# An antibody Fv against a Psychrobacter thioredoxin family protein

A loop threonine, approached by both antibody chains, is the landmark of this site on a thioredoxin family protein from Psychrobacter. All structures and binding effects here are computer predictions, not measurements.

Target sequence: MHNGNNIKALRARIIEASPNLCSAESSDKWWLLGTSGCHLCEIAEQLMVRFQSVQPITYENVDIADFNEDLMMEFATTIPVILTPSKRLDYPFSVMDLQQLLAHN

Starting design: VH: EVQLVESGAEVKKPGSSVKVSCMASGGTFSDLVISWVRQAPGQGLEWMGGISIKYDTTNYAQKFQGRVTITADASTSTVYMELSSLRSEDTAVYYCARILILRLGGRLLYILDVWGQGTTVTVSS VL: QSALTQPASLSGSPGQSITISCSGSSSDVGLIDYVSWYQQHPGKAPKLIIYDVTKRPSGVSDRLSGSKSGTTASLTISGLQAEDEADYYCSSGLNIRNIVFGGGTKLTVL

The two are predicted to dock like this:
């Protein structure tokens, strides 16, 4: 995975492309990047909901179809993607991968 | 316009590997998303995997995971598909195809709009 | 077996209309929501003829049309001609990690 400074810059680009994410509340949340009609994104969200029920994380769905073309294409072949404030985790991922992501965040 | 030209026919023995090339022309190579689709004699189309060249990300169909490797060489504008541990049932025509990604109704659609001419690979003892 | 089911073969007479079906299995209900169709003549690569259920790429005849009802997508060829004799595949490209093709339909024009 890329270092934390690259992720911080990437999240800033996403906020610019998705005005609804510009709130201070979004800066600490995990983002689940996906789009509607993506079956793996639905599976990933089910996993996130289960994880959230037993671990102290918050997340938002981020629809890459709302991005400008260049940014959308950056993720179009990798969604679903979890983007924390400092880390990126591309599908496939398990509960154990989420636990590791939380421990190292 | 993007055109895809594949390497010539191959005859291989069981247990060996094959590496098929797909040279792209027209458009910007780094912007391409290329997939591989095979077709056994008298059979249908079977998606094997693909590569997003700009981001160097690969996706493989579960059936081929562990046997297929897809790579790109920007200096020659060529994508490669290597299939290892060949068996007689791997005898097929292997196509490369461009995936066009469309944003429709807030969703992404992945279609194969440009195809290579196909490479026949024969696996026999 | 393919997750998209097509009849193995169909035939029609010149001038008639024919419809090729493509059905998702009960476990893959959303698979046909954005179906594409490919035409393949003998010895040739497949060619995209329909995407997003109903849309035709530039240069594809308006005799070819697509539709969807329930869990079944359909390709209709009107005014059947000899050049329509080919194999036809439906496909679902909703997920880059698993692009699905139907088993294919051999169309014969008698």
């Amino acid at each position: 995975m890329h270092n934390g400074n690259n992720i911080k810059a990437l999240r800033a680009r996403i906020i610019e492309a998705s005005p609804n994410l510009c709130s201070a509340e979004s800066s600490d949340k995990w983002w689940l990047l996906g789009t509607s009609g993506c079956h793996l994104c639905e599976i990933a969200e089910q996993l996130m909901v289960r994880f959230q029920s037993v671990q102290p994380i918050t997340y938002e769905n981020v629809d890459i179809a709302d991005f400008n073309e260049d940014l959308m294409m950056e993720f179009a072949t990798t969604i679903p993607v979890i983007l924390t404030p400092s880390k990126r985790l591309d599908y496939p991922f398990s509960v154990m991968d989420l636990q590791q992501l939380l421990a190292h965040n | 316009e993007v055109q895809l030209v594949e390497s010539g026919a191959e005859v291989k023995k069981p247990g060996s590997s094959v590496k098929v090339s797909c040279m792209a022309s027209g458009g910007t190579f780094s912007d391409l998303v290329i997939s591989w689709v095979r077709q056994a004699p008298g059979q249908g189309l079977e998606w094997m995997g693909g590569i997003s060249i700009k981001y160097d990300t690969t996706n493989y169909a579960q059936k081929f995971q562990g046997r297929v490797t897809i790579t790109a060489d920007a200096s020659t504008s060529t994508v490669y598909m290597e299939l290892s541990s060949l068996r007689s049932e791997d005898t097929a025509v292997y196509y490369c195809a461009r995936i066009l990604i469309l944003r429709l109704g807030g969703r992404l659609l992945y279609i194969l709009d440009v195809w290579g001419q196909g490479t026949t690979v024969t696996v026999s003892s | 077996q393919s997750a998209l089911t097509q009849p193995a073969s169909l035939s029609g007479s010149p001038g008639q209309s024919i419809t090729i079906s493509c059905s998702g299995s009960s476990s893959d209900v959303g698979l046909i929501d954005y179906v594409s169709w490919y035409q393949q003549h003998p010895g040739k690569a497949p060619k995209l003829i329909i995407y997003d259920v109903t849309k035709r790429p530039s240069g594809v005849s308006d005799r070819l049309s697509g539709s969807k009802s329930g869990t079944t997508a359909s390709l209709t060829i009107s005014g059947l001609q000899a050049e329509d004799e080919a194999d036809y595949y439906c496909s679902s490209g909703l997920n880059i990690r698993n692009i699905v093709f139907g088993g294919g339909t051999k169309l014969t024009v008698l």

HC and LC mark the binder's heavy and light chains, each numbered sequentially. The threonine is target T77, initially contacted by HC V33, S52, T57 and N59 and by LC I96. Each variant is built on, and compared with, the best design so far.

## The heavy-chain loops and target A65 to T77

Q: If we swap in HC V to F at position 33, S to Y at 52 and R to H at 103, is the predicted hold any different?

A: Yes, it is far weaker. HC V33 and S52 pack against target T77, while HC R103 forms a salt bridge with target E69 and hydrogen bonds to the A65 and F67 backbone. The variant has no reliable pose. Crowding or lost charge could be responsible.

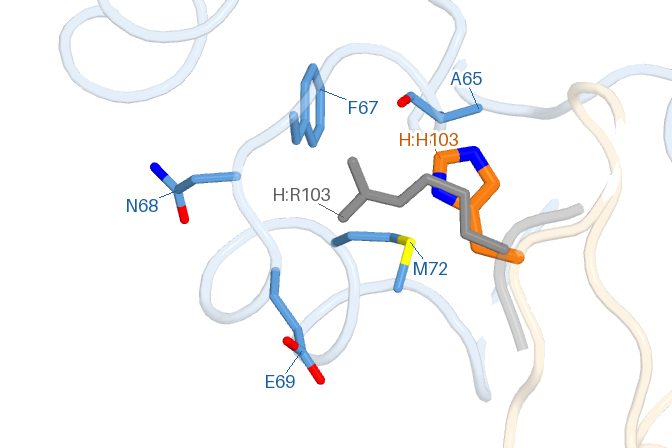
HC R to H at 103, with the old side chain gray, the new one orange and target residues, including A65, F67 and E69, blue. In every panel, a dashed line is a polar contact in that particular model; the discussion ignores those that don't recur across predictions.

Q: Claim: HC S to N at position 52, R to G at 103 and Y to E at 110 make a better binder. Agree or disagree?

A: Disagree; it is predicted to bind far worse. Glycine cannot replace arginine's salt bridge, and the tyrosine that hydrogen bonds to the target A76 backbone also goes. With the pose uncertain, neither loss can be singled out.

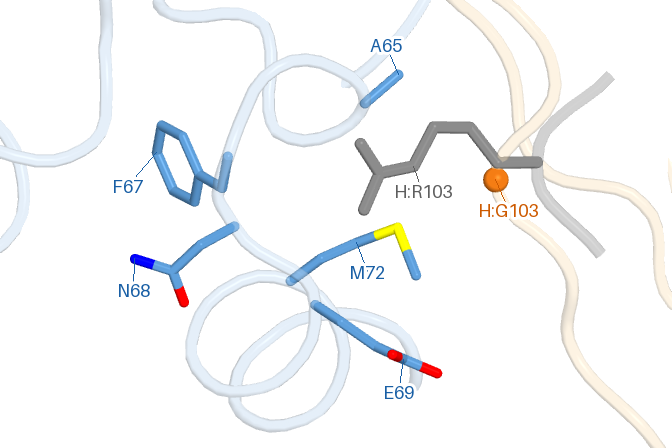
HC R to G at 103, near target A65, F67 and E69.

Q: Does HC D to S at position 31 enhance affinity?

A: No, predicted affinity is diminished. This CDR-H1 aspartate has no steady target contact and the variant cannot be placed reliably, so contacts do not explain the drop.

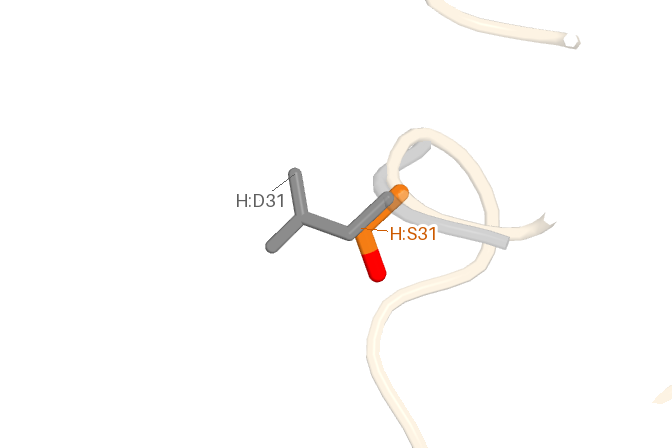
HC D to S at 31, with no target residue close enough to draw.

Q: Might HC I to L at position 101, HC L to I at 108 and LC R to K at 97 weaken binding?

A: Yes, greatly, in the prediction. HC I101 and L108 cover a largely hydrophobic patch including target M72, M73 and A76. LC R97 lies against target L40 and hydrogen bonds to the T78 and Y91 backbone. No dependable pose emerges from these conservative substitutions, suggesting that shape matters as well as chemical class.

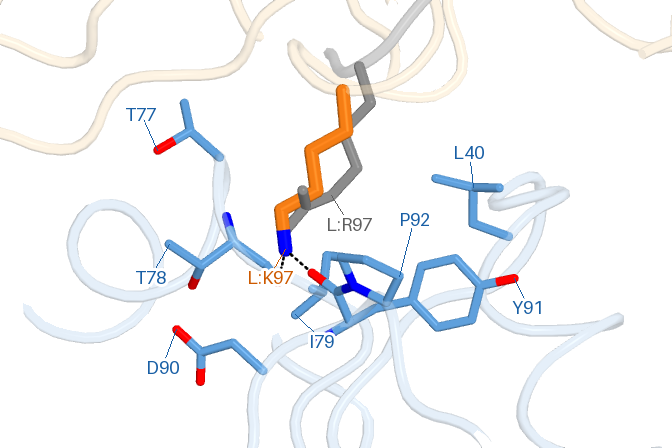
LC R to K at 97, near target L40, T78 and Y91.

Q: How does the variant with HC Y to L at position 55, HC R to H at 103 and LC G to L at 30 fare?

A: It is predicted to fare far worse, with no settled pose. It gives up the HC Y55 ring on target M73 and E74, along with the arginine's salt bridge. LC G30 has no steady contact to lose.

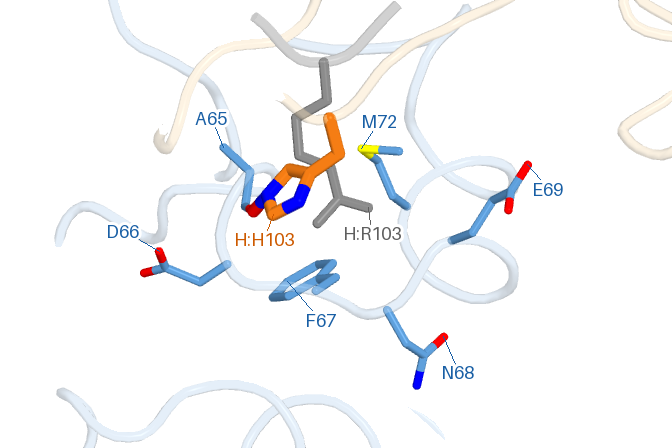
HC R to H at 103, beside target A65, F67 and E69.

Q: With HC Y to Q at position 55, HC N to S at 59 and LC G to D at 30, does the hold change?

A: Yes, the modelled hold weakens. HC Q55 touches target E74 but no longer M73. HC positions 57 and 59 lose their hydrogen bonds to target T77, though HC S52 gains one, and LC D30 finds no partner. Poorer coverage of M73 and T77 is a plausible cause.

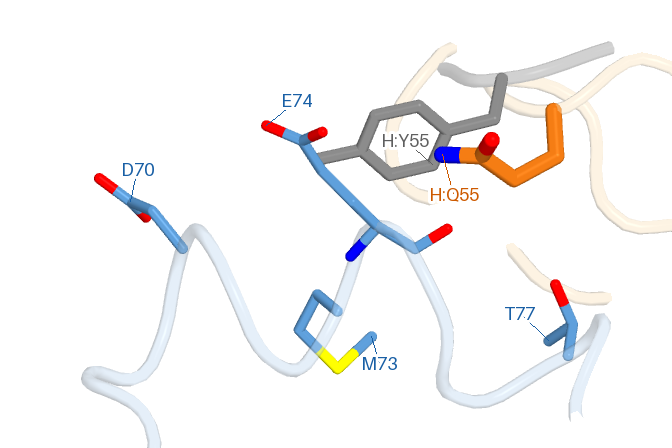
HC Y to Q at 55, near target M73, E74 and T77.

## CDR-H3 and the target loop at T35 to G37

Q: Claim: HC G to S at position 106 improves binding. Agree or disagree?

A: Disagree; the prediction is about equal. Serine keeps glycine's backbone hydrogen bonds to target T35 and S36 and bonds further with S36. The extra bonding may only replace bonds to water. The starting design stays.

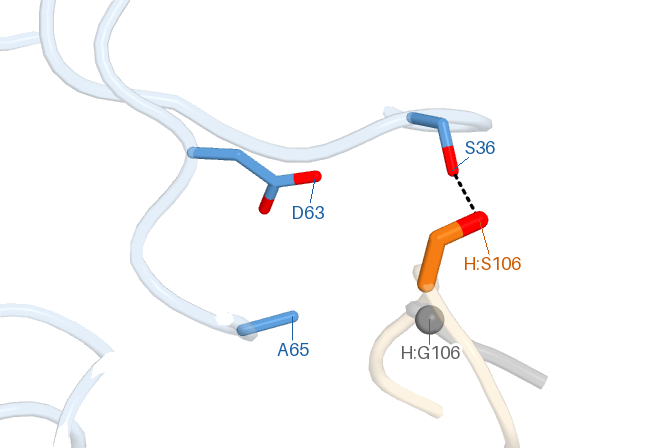
HC G to S at 106, near target S36, D63 and A65.

Q: Do HC S to P at position 52, HC Y to R at 110 and LC G to V at 30 enhance affinity?

A: No, computed affinity is greatly diminished, and the pose is unresolved. Proline may distort CDR-H2 beside target T77, and arginine brings charge where tyrosine bonds to the target A76 backbone. Their effects cannot be separated.

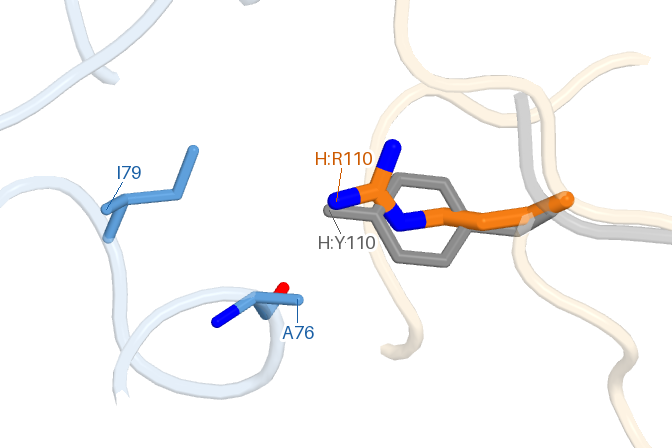
HC Y to R at 110, laid onto the earlier design's pose, near target A76 and I79.

Q: Might HC R to Q at position 107 make a weaker binder?

A: Not weaker, just equivalent in the prediction. Both side chains only graze target T35, S36, G37 and A65, so this charge seems dispensable. The substitution is not kept.

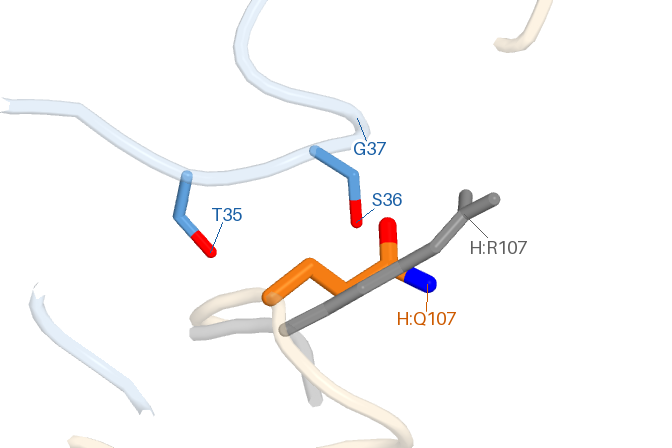
HC R to Q at 107, beside target T35, S36 and G37.

Q: How do HC R to W at position 103, HC Y to M at 110 and LC G to V at 30 fare?

A: Far worse, by prediction, and without a trustworthy pose. Tryptophan offers no charge for target E69, and methionine lacks tyrosine's hydroxyl for the target A76 backbone.

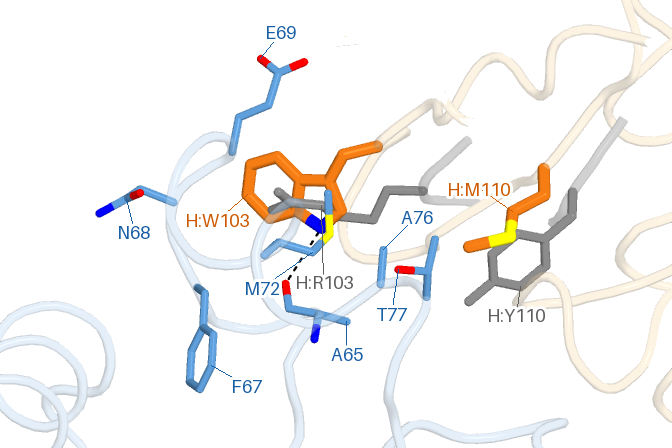
HC R to W at 103 and Y to M at 110, near target E69, M72 and A76.

## CDR-H2, the light chain and target T77

Q: If we swap in HC Y to H at position 55, HC R to I at 107 and LC I to L at 96, is the hold different?

A: Yes, it is predicted to loosen. Histidine is smaller and more polar than the tyrosine on target M73, and LC 96 changes shape beside target T77. The pose is too uncertain to assign a cause.

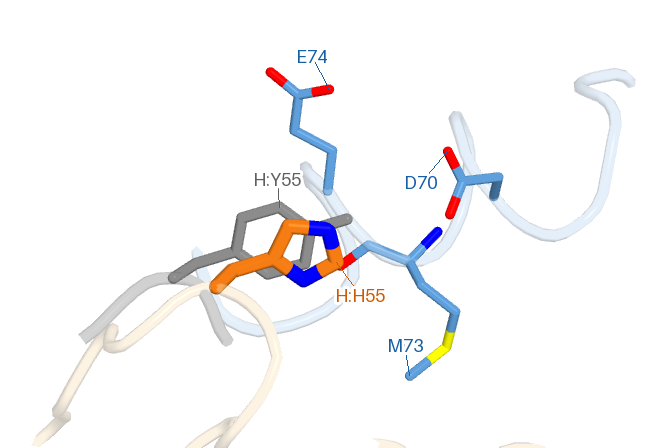
HC Y to H at 55, near target D70, M73 and E74.

Q: Claim: HC S to Q at position 52 makes a better binder. Agree or disagree?

A: Agree, it is predicted to bind better. Serine only packs against target T77. Glutamine keeps that contact and hydrogen bonds to both T77 and the target M73 backbone. Its longer reach and amide apparently outweigh HC Y55 slipping off M73. This becomes the best design so far.

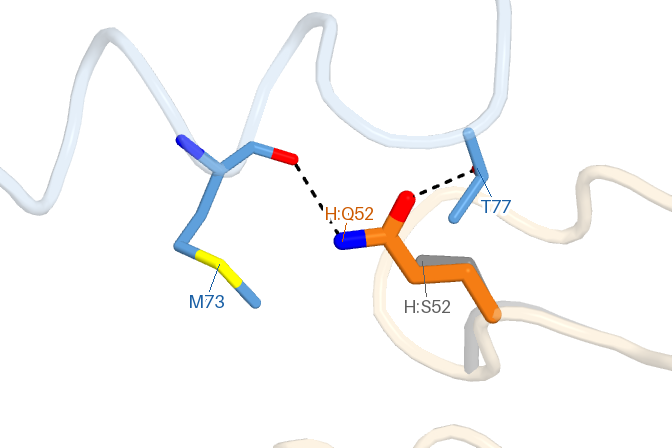
HC S to Q at 52, beside target M73 and T77.

Q: Do HC I to V at position 101, HC L to Q at 108 and LC L to V at 94 enhance affinity?

A: No, expected affinity falls sharply, with no clear pose. Valine shortens the side chain on target M73 and A76, and glutamine puts a polar group where leucine covers target I64 and M72. Both could spoil hydrophobic packing. LC L94 only brushes target G37 and C38.

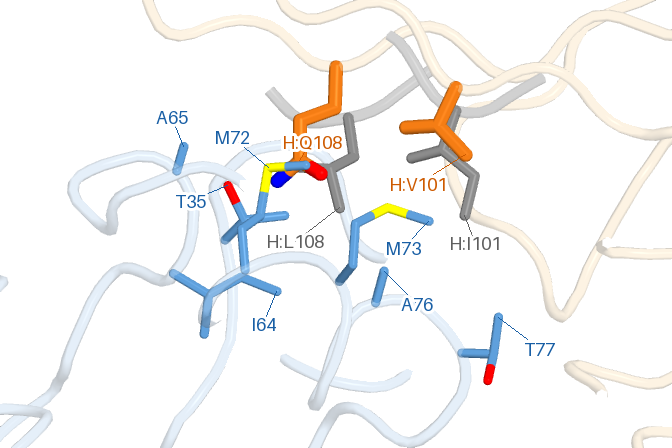
HC L to Q at 108 and I to V at 101, laid onto the earlier design's pose, near target I64, M72, M73 and A76.

Q: Might HC Y to F at position 55, LC D to S at 28 and LC R to H at 97 weaken binding?

A: Not weaker; predicted to be stronger, in fact. HC F55 regains target M73 while keeping E74, a fitting job for a nonpolar ring. LC H97 stays on target L40, packs against Y91 and trades arginine's T78 and Y91 backbone bonds for one to I79. LC 28 makes no steady contact either way, and HC R107 leaves target S36 and G37. The substitutions share the credit and all carry forward.

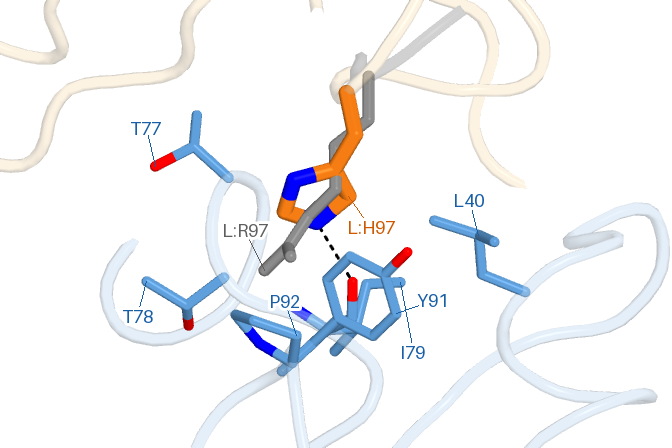
LC R to H at 97, near target L40, I79 and Y91.

Q: How do HC Q to S at position 52, HC L to R at 100 and LC I to L at 96 fare?

A: They are predicted to fare far worse. Serine loses glutamine's hydrogen bonds to target M73 and T77, a likely contributor. HC R100 has no steady contact, and LC L96 still rests on T77. New contacts from HC V33 to target T77 and LC H97 to the target T78 backbone do not compensate.

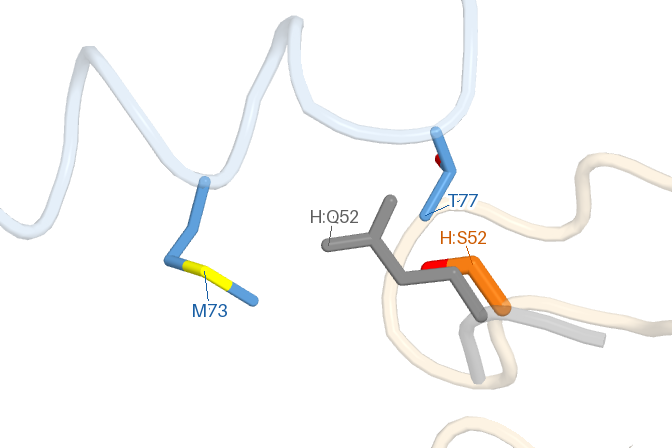
HC Q to S at 52, beside target M73 and T77.

Q: With HC Q to S at position 52, LC G to D at 30 and LC I to L at 96, does the hold change?

A: Yes, the computed hold is far weaker. Glutamine's bonds vanish again, HC R103 loses its packing on target A65, and HC G106 releases target T35 and S36. LC L96 stays on T77. LC D30 gains a hydrogen bond to target H39 but sits near the like charge of E42.

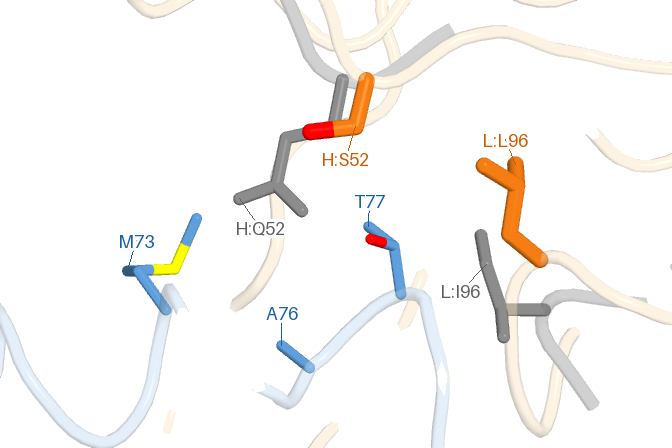
HC Q to S at 52 and LC I to L at 96, near target M73, A76 and T77.

Q: Claim: HC Y to S at position 110, LC G to D at 30 and LC I to L at 96 improve binding. Agree or disagree?

A: Agree, predicted binding improves and all are kept. The pose shifts. HC S110 gives up tyrosine's bond to target A76, while LC L96 moves from T77 onto A76 and I79, perhaps using the space freed. LC D30 bonds to target H39 despite nearby E42, and LC L31 packs on H39 too. HC I101 trades target A76 for M72, and HC L108 takes up A65 as HC R103 loses packing there and on M72. The same LC pair appeared in the previous variant, so its value seems to depend on HC Q52, S110 or both.

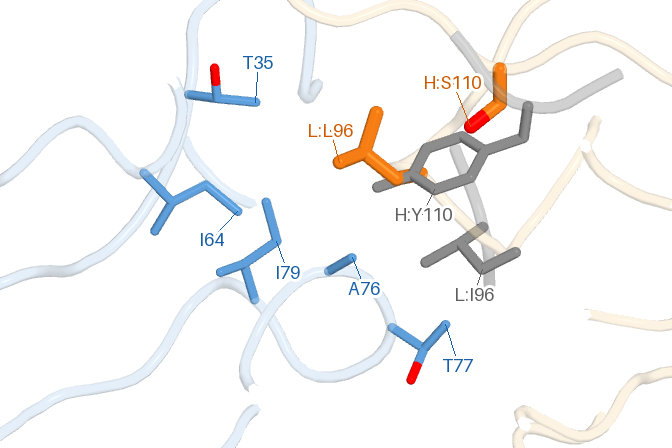
LC I to L at 96 and HC Y to S at 110, near target A76, T77 and I79.

## The whole interface

This last variant is the best overall, with a confidently modelled interface and far better predicted binding than the start. It carries HC Q52, F55 and S110 with LC S28, D30, L96 and H97.

Final design: VH: EVQLVESGAEVKKPGSSVKVSCMASGGTFSDLVISWVRQAPGQGLEWMGGIQIKFDTTNYAQKFQGRVTITADASTSTVYMELSSLRSEDTAVYYCARILILRLGGRLLSILDVWGQGTTVTVSS VL: QSALTQPASLSGSPGQSITISCSGSSSSVDLIDYVSWYQQHPGKAPKLIIYDVTKRPSGVSDRLSGSKSGTTASLTISGLQAEDEADYYCSSGLNLHNIVFGGGTKLTVL

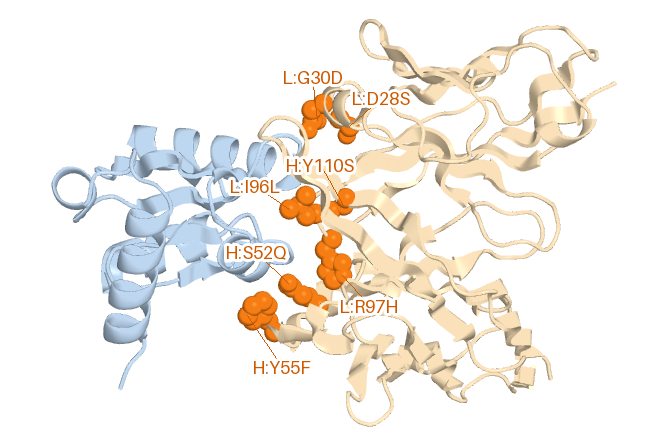
The final complex, with the target pale blue, the binder pale orange and side chains that differ from the start as orange spheres.

The predictions favor a long, neutral hydrogen-bonding side chain at HC 52 to bridge target T77 and the M73 backbone; glutamine is the only gain isolated by a single substitution. Around it they favor HC N59 bonding to the T77 backbone, phenylalanine at HC 55 over target M73 and E74, and hydrophobic HC I101 and L108 across target I64, M72 and M73. They also favor arginine at HC 103 for target E69, although it was never replaced alone.

On the light chain, the favored pose puts L96 on target A76 and I79, H97 on T77, and D30, L31 and L94 around target H39, with a small serine at HC 110. Little is predicted from extra hydrogen bonding at HC 106 or from the charge at HC 107. The predictions argue against returning HC 52 to serine, replacing HC D31 with serine, and combinations that remove HC R103 or reshape HC I101 and L108.